# Substitutions in an antibody Fv against a bacterial XRE family transcriptional regulator

Target (residues unprefixed): MRRTASYNEELSQRLRRPAYAREFIASLMVGDDGLSAEDALRQTIQIMGVKEFAALTGVPSSNLVAFVKGRRSLKPETLDQLLKPFKLRTRIILEKAS

Starting Fv (heavy chain H:, light chain L:, each numbered sequentially): VH: EVQLVESGGGLVQPGGSLRLSCAASGFDIYDYAMHWVRQAPGKGLEWVGWIDTEGGDTDYADSVKGRFTISADTSKNTAYLQMNSLRAEDTAVYYCARGLIKHRYWGQGTLVTVSS VL: DIQMTQSPSSLSASVGDRVTITCRASQDIIFLLAWYQQKPGKAPKLLIYSASGLQSGVPSRFSGSGSGTDFTLTISSLQPEDFATYYCQQSYSSRTTFGQGTKVEIK

Here is the predicted structure of the unmutated complex.
């Protein structure tokens, strides 16, 4: 992982506020082209910084790098652990089949 | 039921001072950034400044830095804009807005006129 | 500070026209761009957030697109109530800034 001039420390700090993170993640998921919750979280980790997110959650950086690269899907329980600092959790919603 | 209500606008002479209030209801300002935005007659929107109510951090547009101070009283759920050393170019409608990523909620605005 | 440049500054259009307004940021702001509509004497009204998210209660003829530095607001079929001034705003920095505005007038 490389931090460049485009890395926004101020935005990273805002993402560590739960209300901001919830809005940010939700914004990534809206619309026809919206990301899945998993992909929205991947982008959020990427923008916050893997090291900063690892410190927030206690999850090893190597696991987060693998997740961000898209090579690994997470079990619901693990995804909930990553979302916990934002006071978010996942749930399965069943929709009517037409 | 989110609401922002500005007050405190009026006529003031150049060099004078005025304090604007932004009373919030329907949410806790501690959880959000609060922004002041102004609009001179016939002109566009100009960001004035911001407060992160959790940490108390502020920042200001260069045009007002050193003359305006933003504060908040979370116990009253109210943000303030203290305006000192007012100039004619500060004449505008002043809005407060709640802002994290988007500013869905704005106050109605309060007019400040700086004139002799 | 991040400068937001809107184009055009004004335009004349007829009811039913497709209207396109652009906004260019002086640096990469990813998707942290909002569009507002303002009518005289009123506070700005949020239309589009996060470049392409349609705010609740806003008609679907409004759409936003773009990322990075170049963003577009589109009104697919202009209605009489759409004659207003439109502003873009970046929130990539907490020192948020607005474009200069685009006035949409009746032809």
């Amino acid at each position: 992982m490389r931090r460049t001039a485009s890395y926004n420390e101020e935005l990273s700090q805002r993402l560590r506020r739960p209300a901001y993170a919830r809005e940010f993640i939700a914004s990534l998921m809206v619309g026809d082209d919206g990301l899945s919750a998993e992909d929205a979280l991947r982008q959020t980790i990427q923008i916050m910084g893997v090291k900063e997110f690892a410190a927030l959650t206690g999850v090893p950086s190597s696991n987060l790098v693998a997740f961000v690269k898209g090579r690994r899907s997470l079990k619901p329980e693990t995804l909930d652990q990553l979302l916990k600092p934002f006071k978010l959790r996942t749930r399965i919603i069943l929709e009517k089949a037409s | 039921e989110v609401q922002l209500v500005e007050s405190g606008g009026g006529l003031v002479q150049p060099g004078g001072s005025l304090r604007l209030s932004c009373a919030a209801s329907g949410f806790d300002i501690y959880d959000y950034a609060m922004h002041w935005v102004r609009q001179a007659p016939g002109k566009g929107l100009e960001w004035v400044g911001w407060i992160d109510t959790e940490g108390g951090d502020t920042d200001y547009a260069d045009s007002v830095k050193g003359r305006f101070t933003i504060s908040a009283d979370t116990s009253k759920n109210t943000a303030y804009l203290q305006m000192n050393s007012l100039r004619a170019e500060d004449t505008a409608v002043y809005y407060c807005a709640r802002g994290l990523i988007k500013h869905r909620y704005w106050g109605q605005g309060t007019l400040v006129t700086v004139s002799s | 500070d991040i400068q937001m440049t809107q184009s055009p500054s004004s335009l004349s259009a007829s009811v039913g026209d497709r209207v396109t307004i652009t906004c260019r940021a002086s640096q990469d702001i990813i998707f942290l761009l909002a569009w507002y509509q303002q009518k005289p004497g009123k506070a700005p009204k949020l239309l589009i957030y996060s470049a392409s998210g349609l705010q609740s209660g806003v008609p679907s003829r409004f759409s936003g697109s773009g990322s990075g530095t170049d963003f577009t607001l589109t009104i697919s079929s202009l209605q009489p109530e759409d004659f207003a001034t439109y502003y873009c705003q970046q929130s990539y920095s907490s020192r948020t800034t607005f474009g200069q505005g685009t006035k949409v007038e009746i032809k």

All structures and effects on binding came from computation, not from experiment.

## Round 1: H:G55E + H:L100W + L:G53T

H:L100 in CDR-H3 lay against A19, Y20 and E23, L:G53 grazed V30, and H:G55 had no persistent contact. Predicted binding was improved, and this became the running best.

H:W100 extended the packing to R17 and made a backbone hydrogen bond with E23, L:T53 rested on V30, and H:E55 brushed R17 and P18. The pose shifted, moving the H:E54 salt bridge from R17 to R22. Larger side chains probably filled the interface better, though none was tested alone.

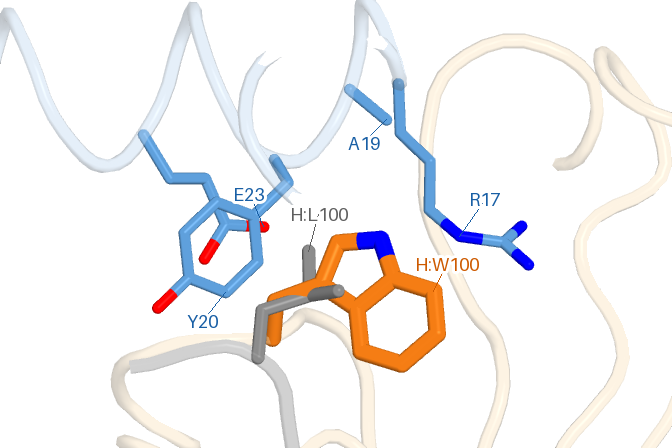
H:L100W beside R17, A19, Y20 and E23, with the old side chain gray, the new one orange and target residues blue. These views use one predicted model apiece and draw its polar contacts as dashes; a bond that most other predictions lack is treated as absent in the text.

## Round 2: H:D52E + L:Y92K

H:D52 formed a salt bridge with R17, while L:Y92 in CDR-L3 packed against N8, E10 and L11 and hydrogen-bonded to N8. Predicted binding was essentially unchanged, so neither substitution was kept.

H:E52 preserved the bridge, and L:K92 paired with E10, perhaps offsetting the lost aromatic packing.

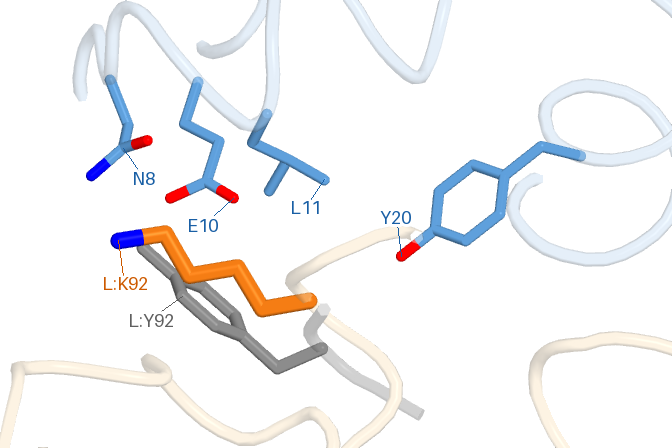
L:Y92K with N8, E10, L11 and Y20.

## Round 3: L:T53H + L:S91E

L:T53 in CDR-L2 rested on V30, and L:S91 had a backbone hydrogen bond with Y20. The variant ranked far worse than the running best and was dropped.

L:H53 only skimmed S27 and V30, and L:E91 hardly reached R14. Lost packing or a carboxylate crowded near Y20 could have been responsible.

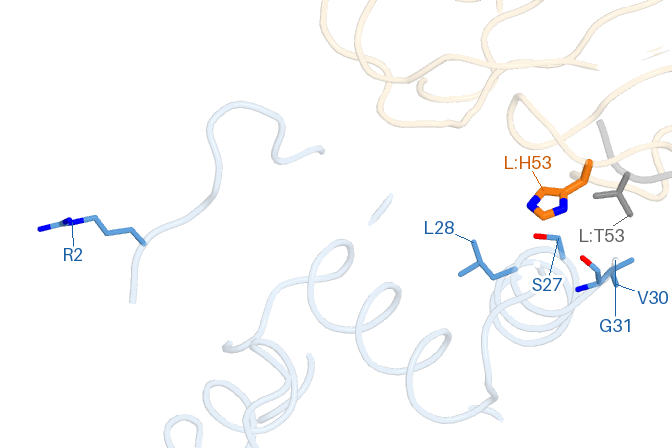
L:T53H with S27, L28 and V30.

## Round 4: H:D31E + L:F31W

H:D31 hydrogen-bonded to R22 through the backbone, and L:F31 in CDR-L1 covered F24 and L28. The pair ranked about level with the running best, which stood.

Both new residues reproduced these contacts, suggesting that phenylalanine already supplied enough hydrophobic surface.

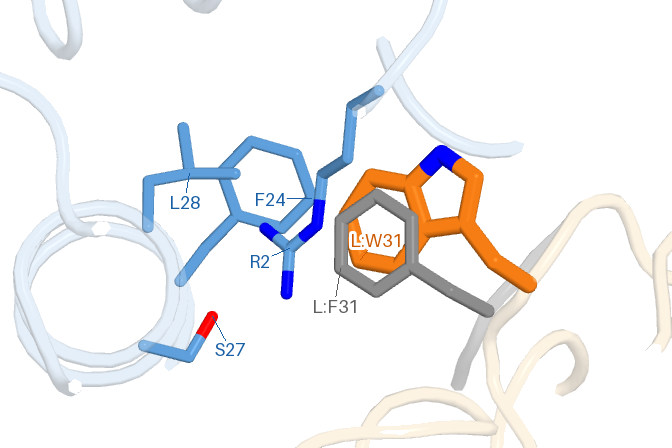
L:F31W with F24, S27 and L28.

## Round 5: H:D31L + L:D28N + L:I30V

H:D31 had its backbone bond to R22, L:I30 lightly touched L11, and L:D28 had no regular partner. These substitutions left predicted binding about unchanged and were not retained.

H:L31 kept the bond, which evidently did not require an acidic side chain. L:V30 grazed N8 and L11, and L:N28 stayed clear of the target.

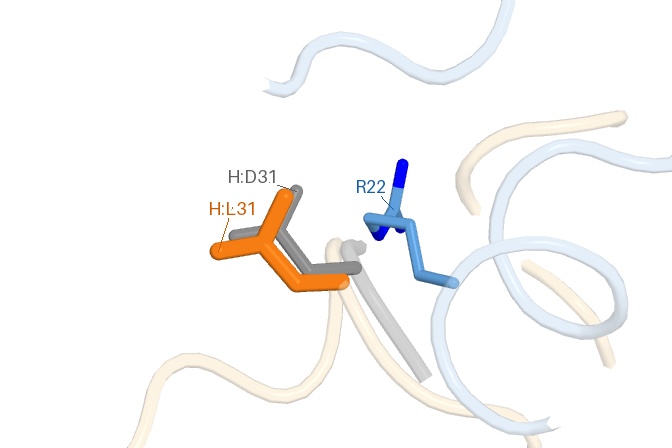
H:D31L with R22.

## Round 6: H:W100F + L:Y92R

H:W100 spanned R17, A19 and Y20, while L:Y92 engaged N8, E10, L11 and R14. Predicted binding was greatly reduced, and the pair was discarded.

No reliable pose emerged. Altering both CDR3 contact patches together may have removed too much support, but the individual effects could not be separated.

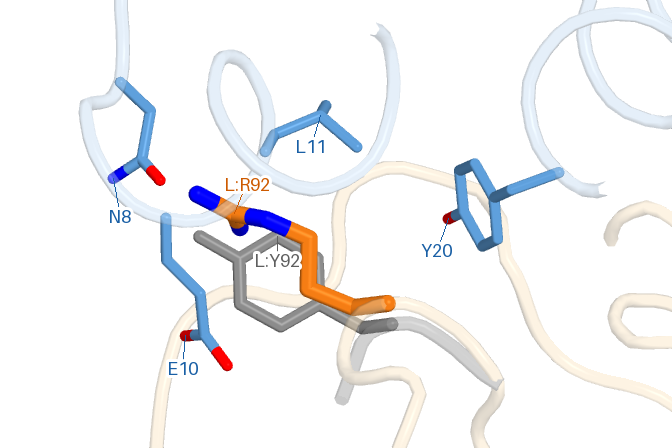
L:Y92R with N8, E10, L11 and Y20.

## Round 7: L:L32F

L:L32 in CDR-L1 packed against L11 and F24. With predicted binding virtually unchanged, the running best stayed in place.

L:F32 met the same partners, so this nonpolar patch seemed to accept aliphatic and aromatic side chains alike.

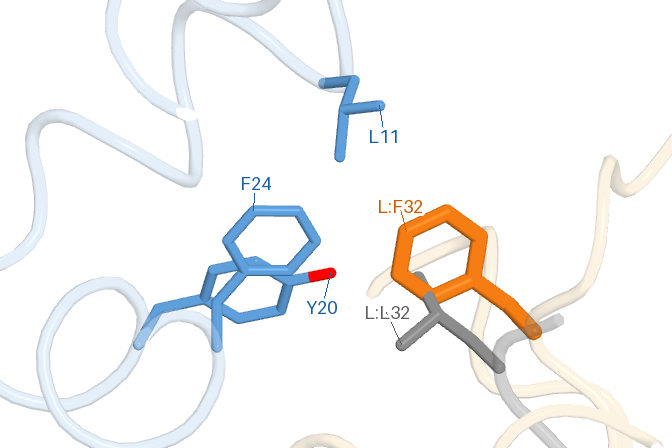
L:L32F with L11, Y20 and F24.

## Round 8: H:G99L + L:Y49F + L:S52R

H:G99 in CDR-H3 grazed E23, framework residue L:Y49 leaned on S27, and L:S52 had no lasting contact. The combination ranked worse and was set aside.

H:L99 found no partner, L:F49 loosened from S27, and L:R52 merely brushed D33. The pose moved, breaking the bonds from H:D31 and H:E54 to R22. Replacing the glycine may have reshaped the loop, although the light-chain changes could also have contributed.

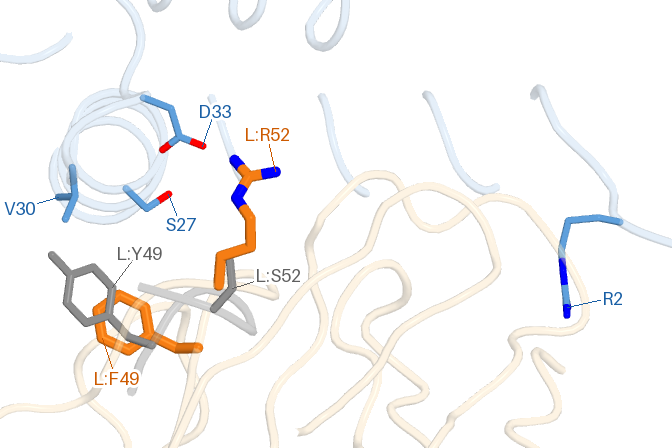
L:Y49F and L:S52R with S27, V30 and D33.

## Round 9: H:W50L + L:F31E

H:W50 in CDR-H2 lay against R17, and L:F31 against F24 and L28. Predicted binding was sharply reduced, so the running best was retained.

Neither replacement held a steady contact. Leucine cannot stack on arginine as tryptophan can, and glutamate suits a hydrophobic patch poorly, so either loss may have mattered.

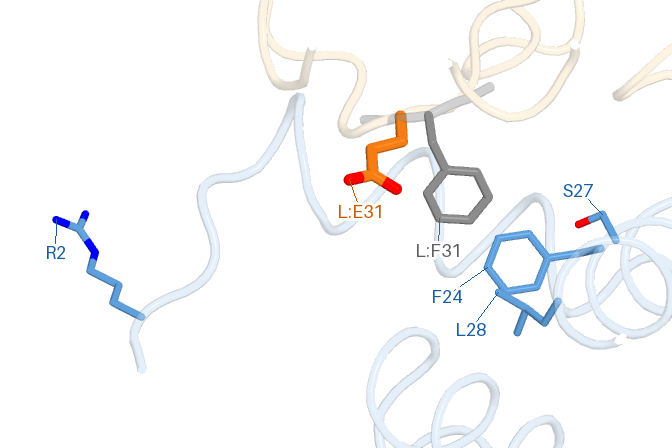
L:F31E with F24, S27 and L28.

## Round 10: L:I30V + L:S91T

L:I30 made slight contact with L11, and L:S91 had its backbone bond with Y20. This variant ranked better and became the running best.

L:V30 grazed N8, and the backbone bond of L:T91 went to R14. L:I30V had brought no gain in the round 5 combination, which hinted at threonine as the contributor without isolating it. The contacts offered little explanation.

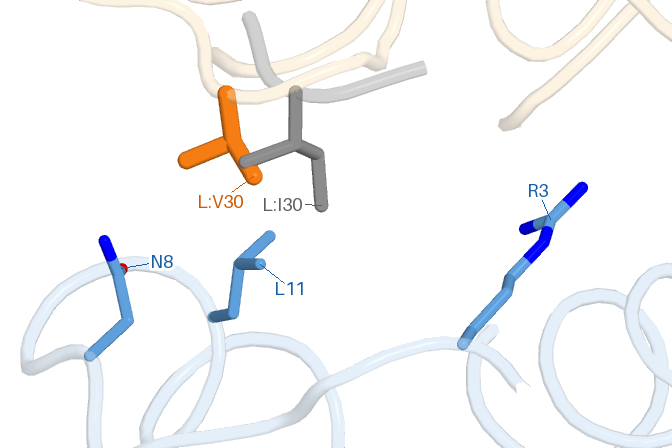
L:I30V with R3, N8 and L11.

## Round 11: H:D57W + H:W100N + L:S50L

H:D57 formed a salt bridge with R17, H:W100 covered R17, A19 and Y20, and L:S50 scarcely met S27. Predicted binding was reduced, and nothing was carried forward.

H:N100 packed only against Y20, though its backbone bond to E23 survived. H:W57 lay on R17, which lost its bridges to H:52 and H:57 but gained one to H:E55. These losses apparently outweighed new packing by L:L50 on F24, S27 and L28.

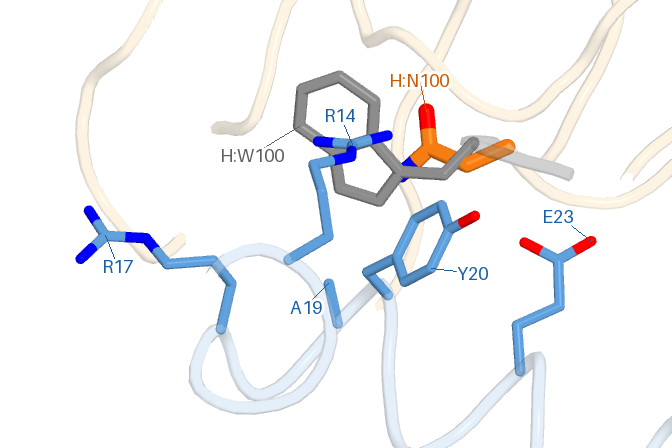
H:W100N with R17, A19, Y20 and E23.

## Round 12: H:G99K

H:G99 sat just within reach of E23. The lysine variant ranked much worse and was rejected.

Despite the chance of pairing with E23, the model gave no dependable pose. Together with round 8, this suggested that the position needed the small size or backbone freedom of glycine.

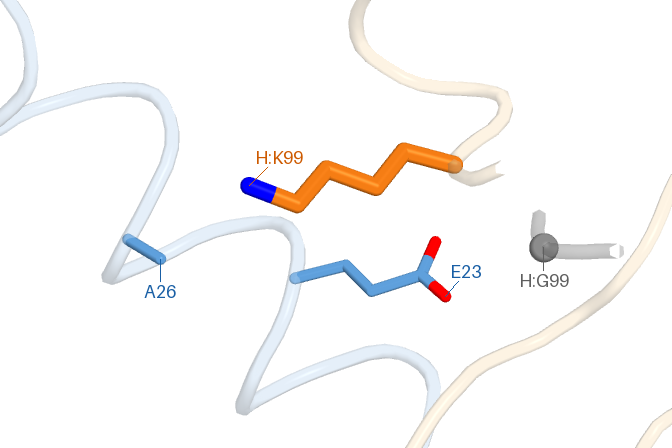
H:G99K with E23 and A26.

## Round 13: H:I101A

H:I101 in CDR-H3 nestled against Y20, E23 and F24, with a backbone hydrogen bond to E23. Truncation greatly reduced predicted binding and was not adopted.

The complex could not be placed with confidence. Alanine probably left a gap beside the target's aromatic rings.

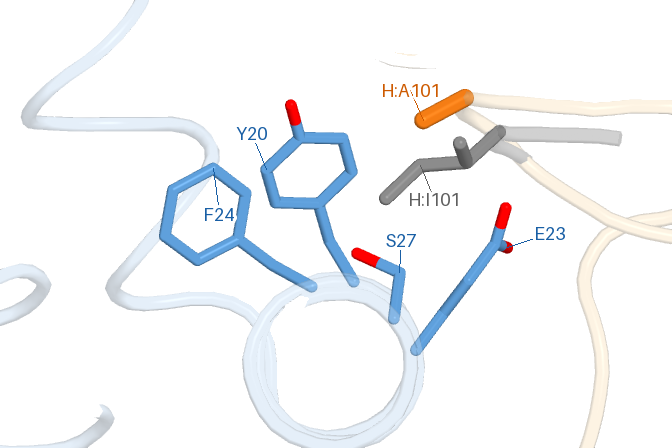
H:I101A with Y20, E23 and F24.

## Round 14: H:I101R + L:S94V

H:I101 occupied the same Y20, E23 and F24 site, while L:S94 in CDR-L3 skimmed E10 and R14. The pair ranked far worse, leaving the running best in place.

Again the pose was uncertain. Given the alanine result, loss of the isoleucine was the likelier cause, with charged arginine a poor stand-in, but L:S94V was not tested separately.

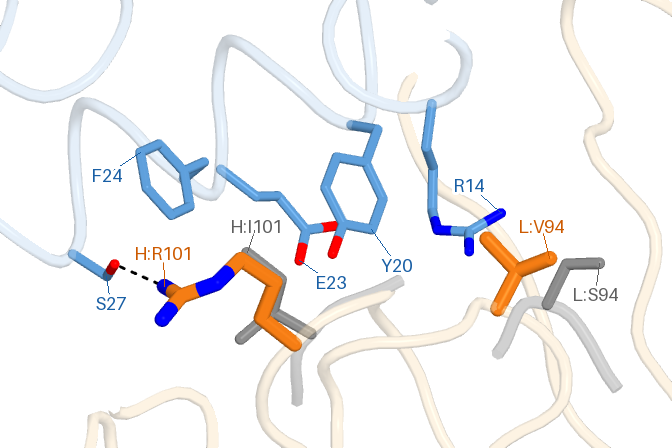
H:I101R and L:S94V with R14, Y20, E23 and F24.

## Round 15: L:T96P

L:T96 in CDR-L3 had no persistent contact with the target. Proline improved predicted binding and was kept.

L:P96 made no steady contact either, but H:W100 gained packing on R14, H:E54 reached K87, and H:E55 took over P18 from H:E54. The effect was presumably indirect, perhaps through stiffening of the loop.

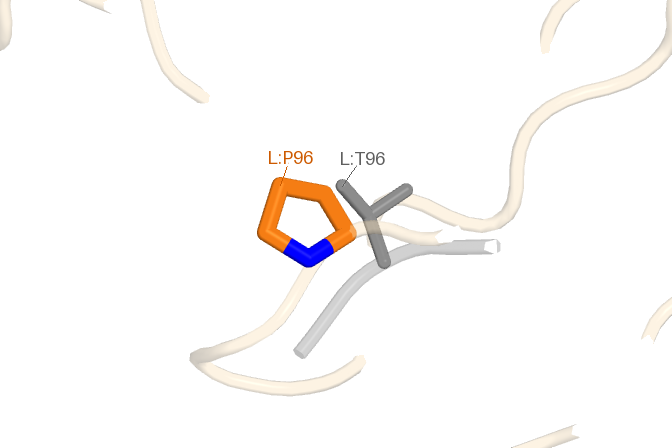
L:T96P, with no target residue close enough to be drawn.

## Final design

The last running best was the best overall. It carried H:G55E + H:L100W + L:I30V + L:G53T + L:S91T + L:T96P, ranked far better than the start, and had a confidently predicted interface.

Final sequence: VH: EVQLVESGGGLVQPGGSLRLSCAASGFDIYDYAMHWVRQAPGKGLEWVGWIDTEEGDTDYADSVKGRFTISADTSKNTAYLQMNSLRAEDTAVYYCARGWIKHRYWGQGTLVTVSS VL: DIQMTQSPSSLSASVGDRVTITCRASQDIVFLLAWYQQKPGKAPKLLIYSASTLQSGVPSRFSGSGSGTDFTLTISSLQPEDFATYYCQQTYSSRPTFGQGTKVEIK

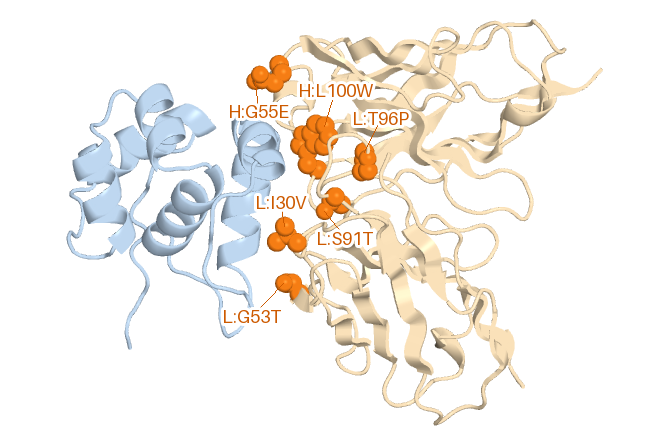
The final complex, with the target pale blue, the binder pale orange and side chains differing from the start as orange spheres.

## What the predictions favored

At the center, the predictions favored CDR-H3 lying along the target's A19 to F24 helical segment, with glycine at H:99, tryptophan at H:100 and a bulky nonpolar side chain, isoleucine, at H:101. Only the evidence for H:99 and H:101 included single substitutions.

The basic side of the site was matched by CDR-H2: acidic H:D52 and H:D57 and aromatic H:W50 met R17, while H:E54 bridged R22 and K87. The hydrophobic surface around L11 and F24 suited an aromatic at L:31 and leucine or phenylalanine at L:32. L:Y92 covered N8, E10 and L11, although lysine was tolerated in one pairing. The best design also had compact threonines at L:53 and L:91, and benefited from proline at L:96, behind the contact surface.

The predictions argued against enlarging H:99 and against shrinking or charging H:101. Less certainly, because other substitutions accompanied them, they disfavored giving up tryptophan at H:50 or H:100 and placing glutamate at L:31 or L:91.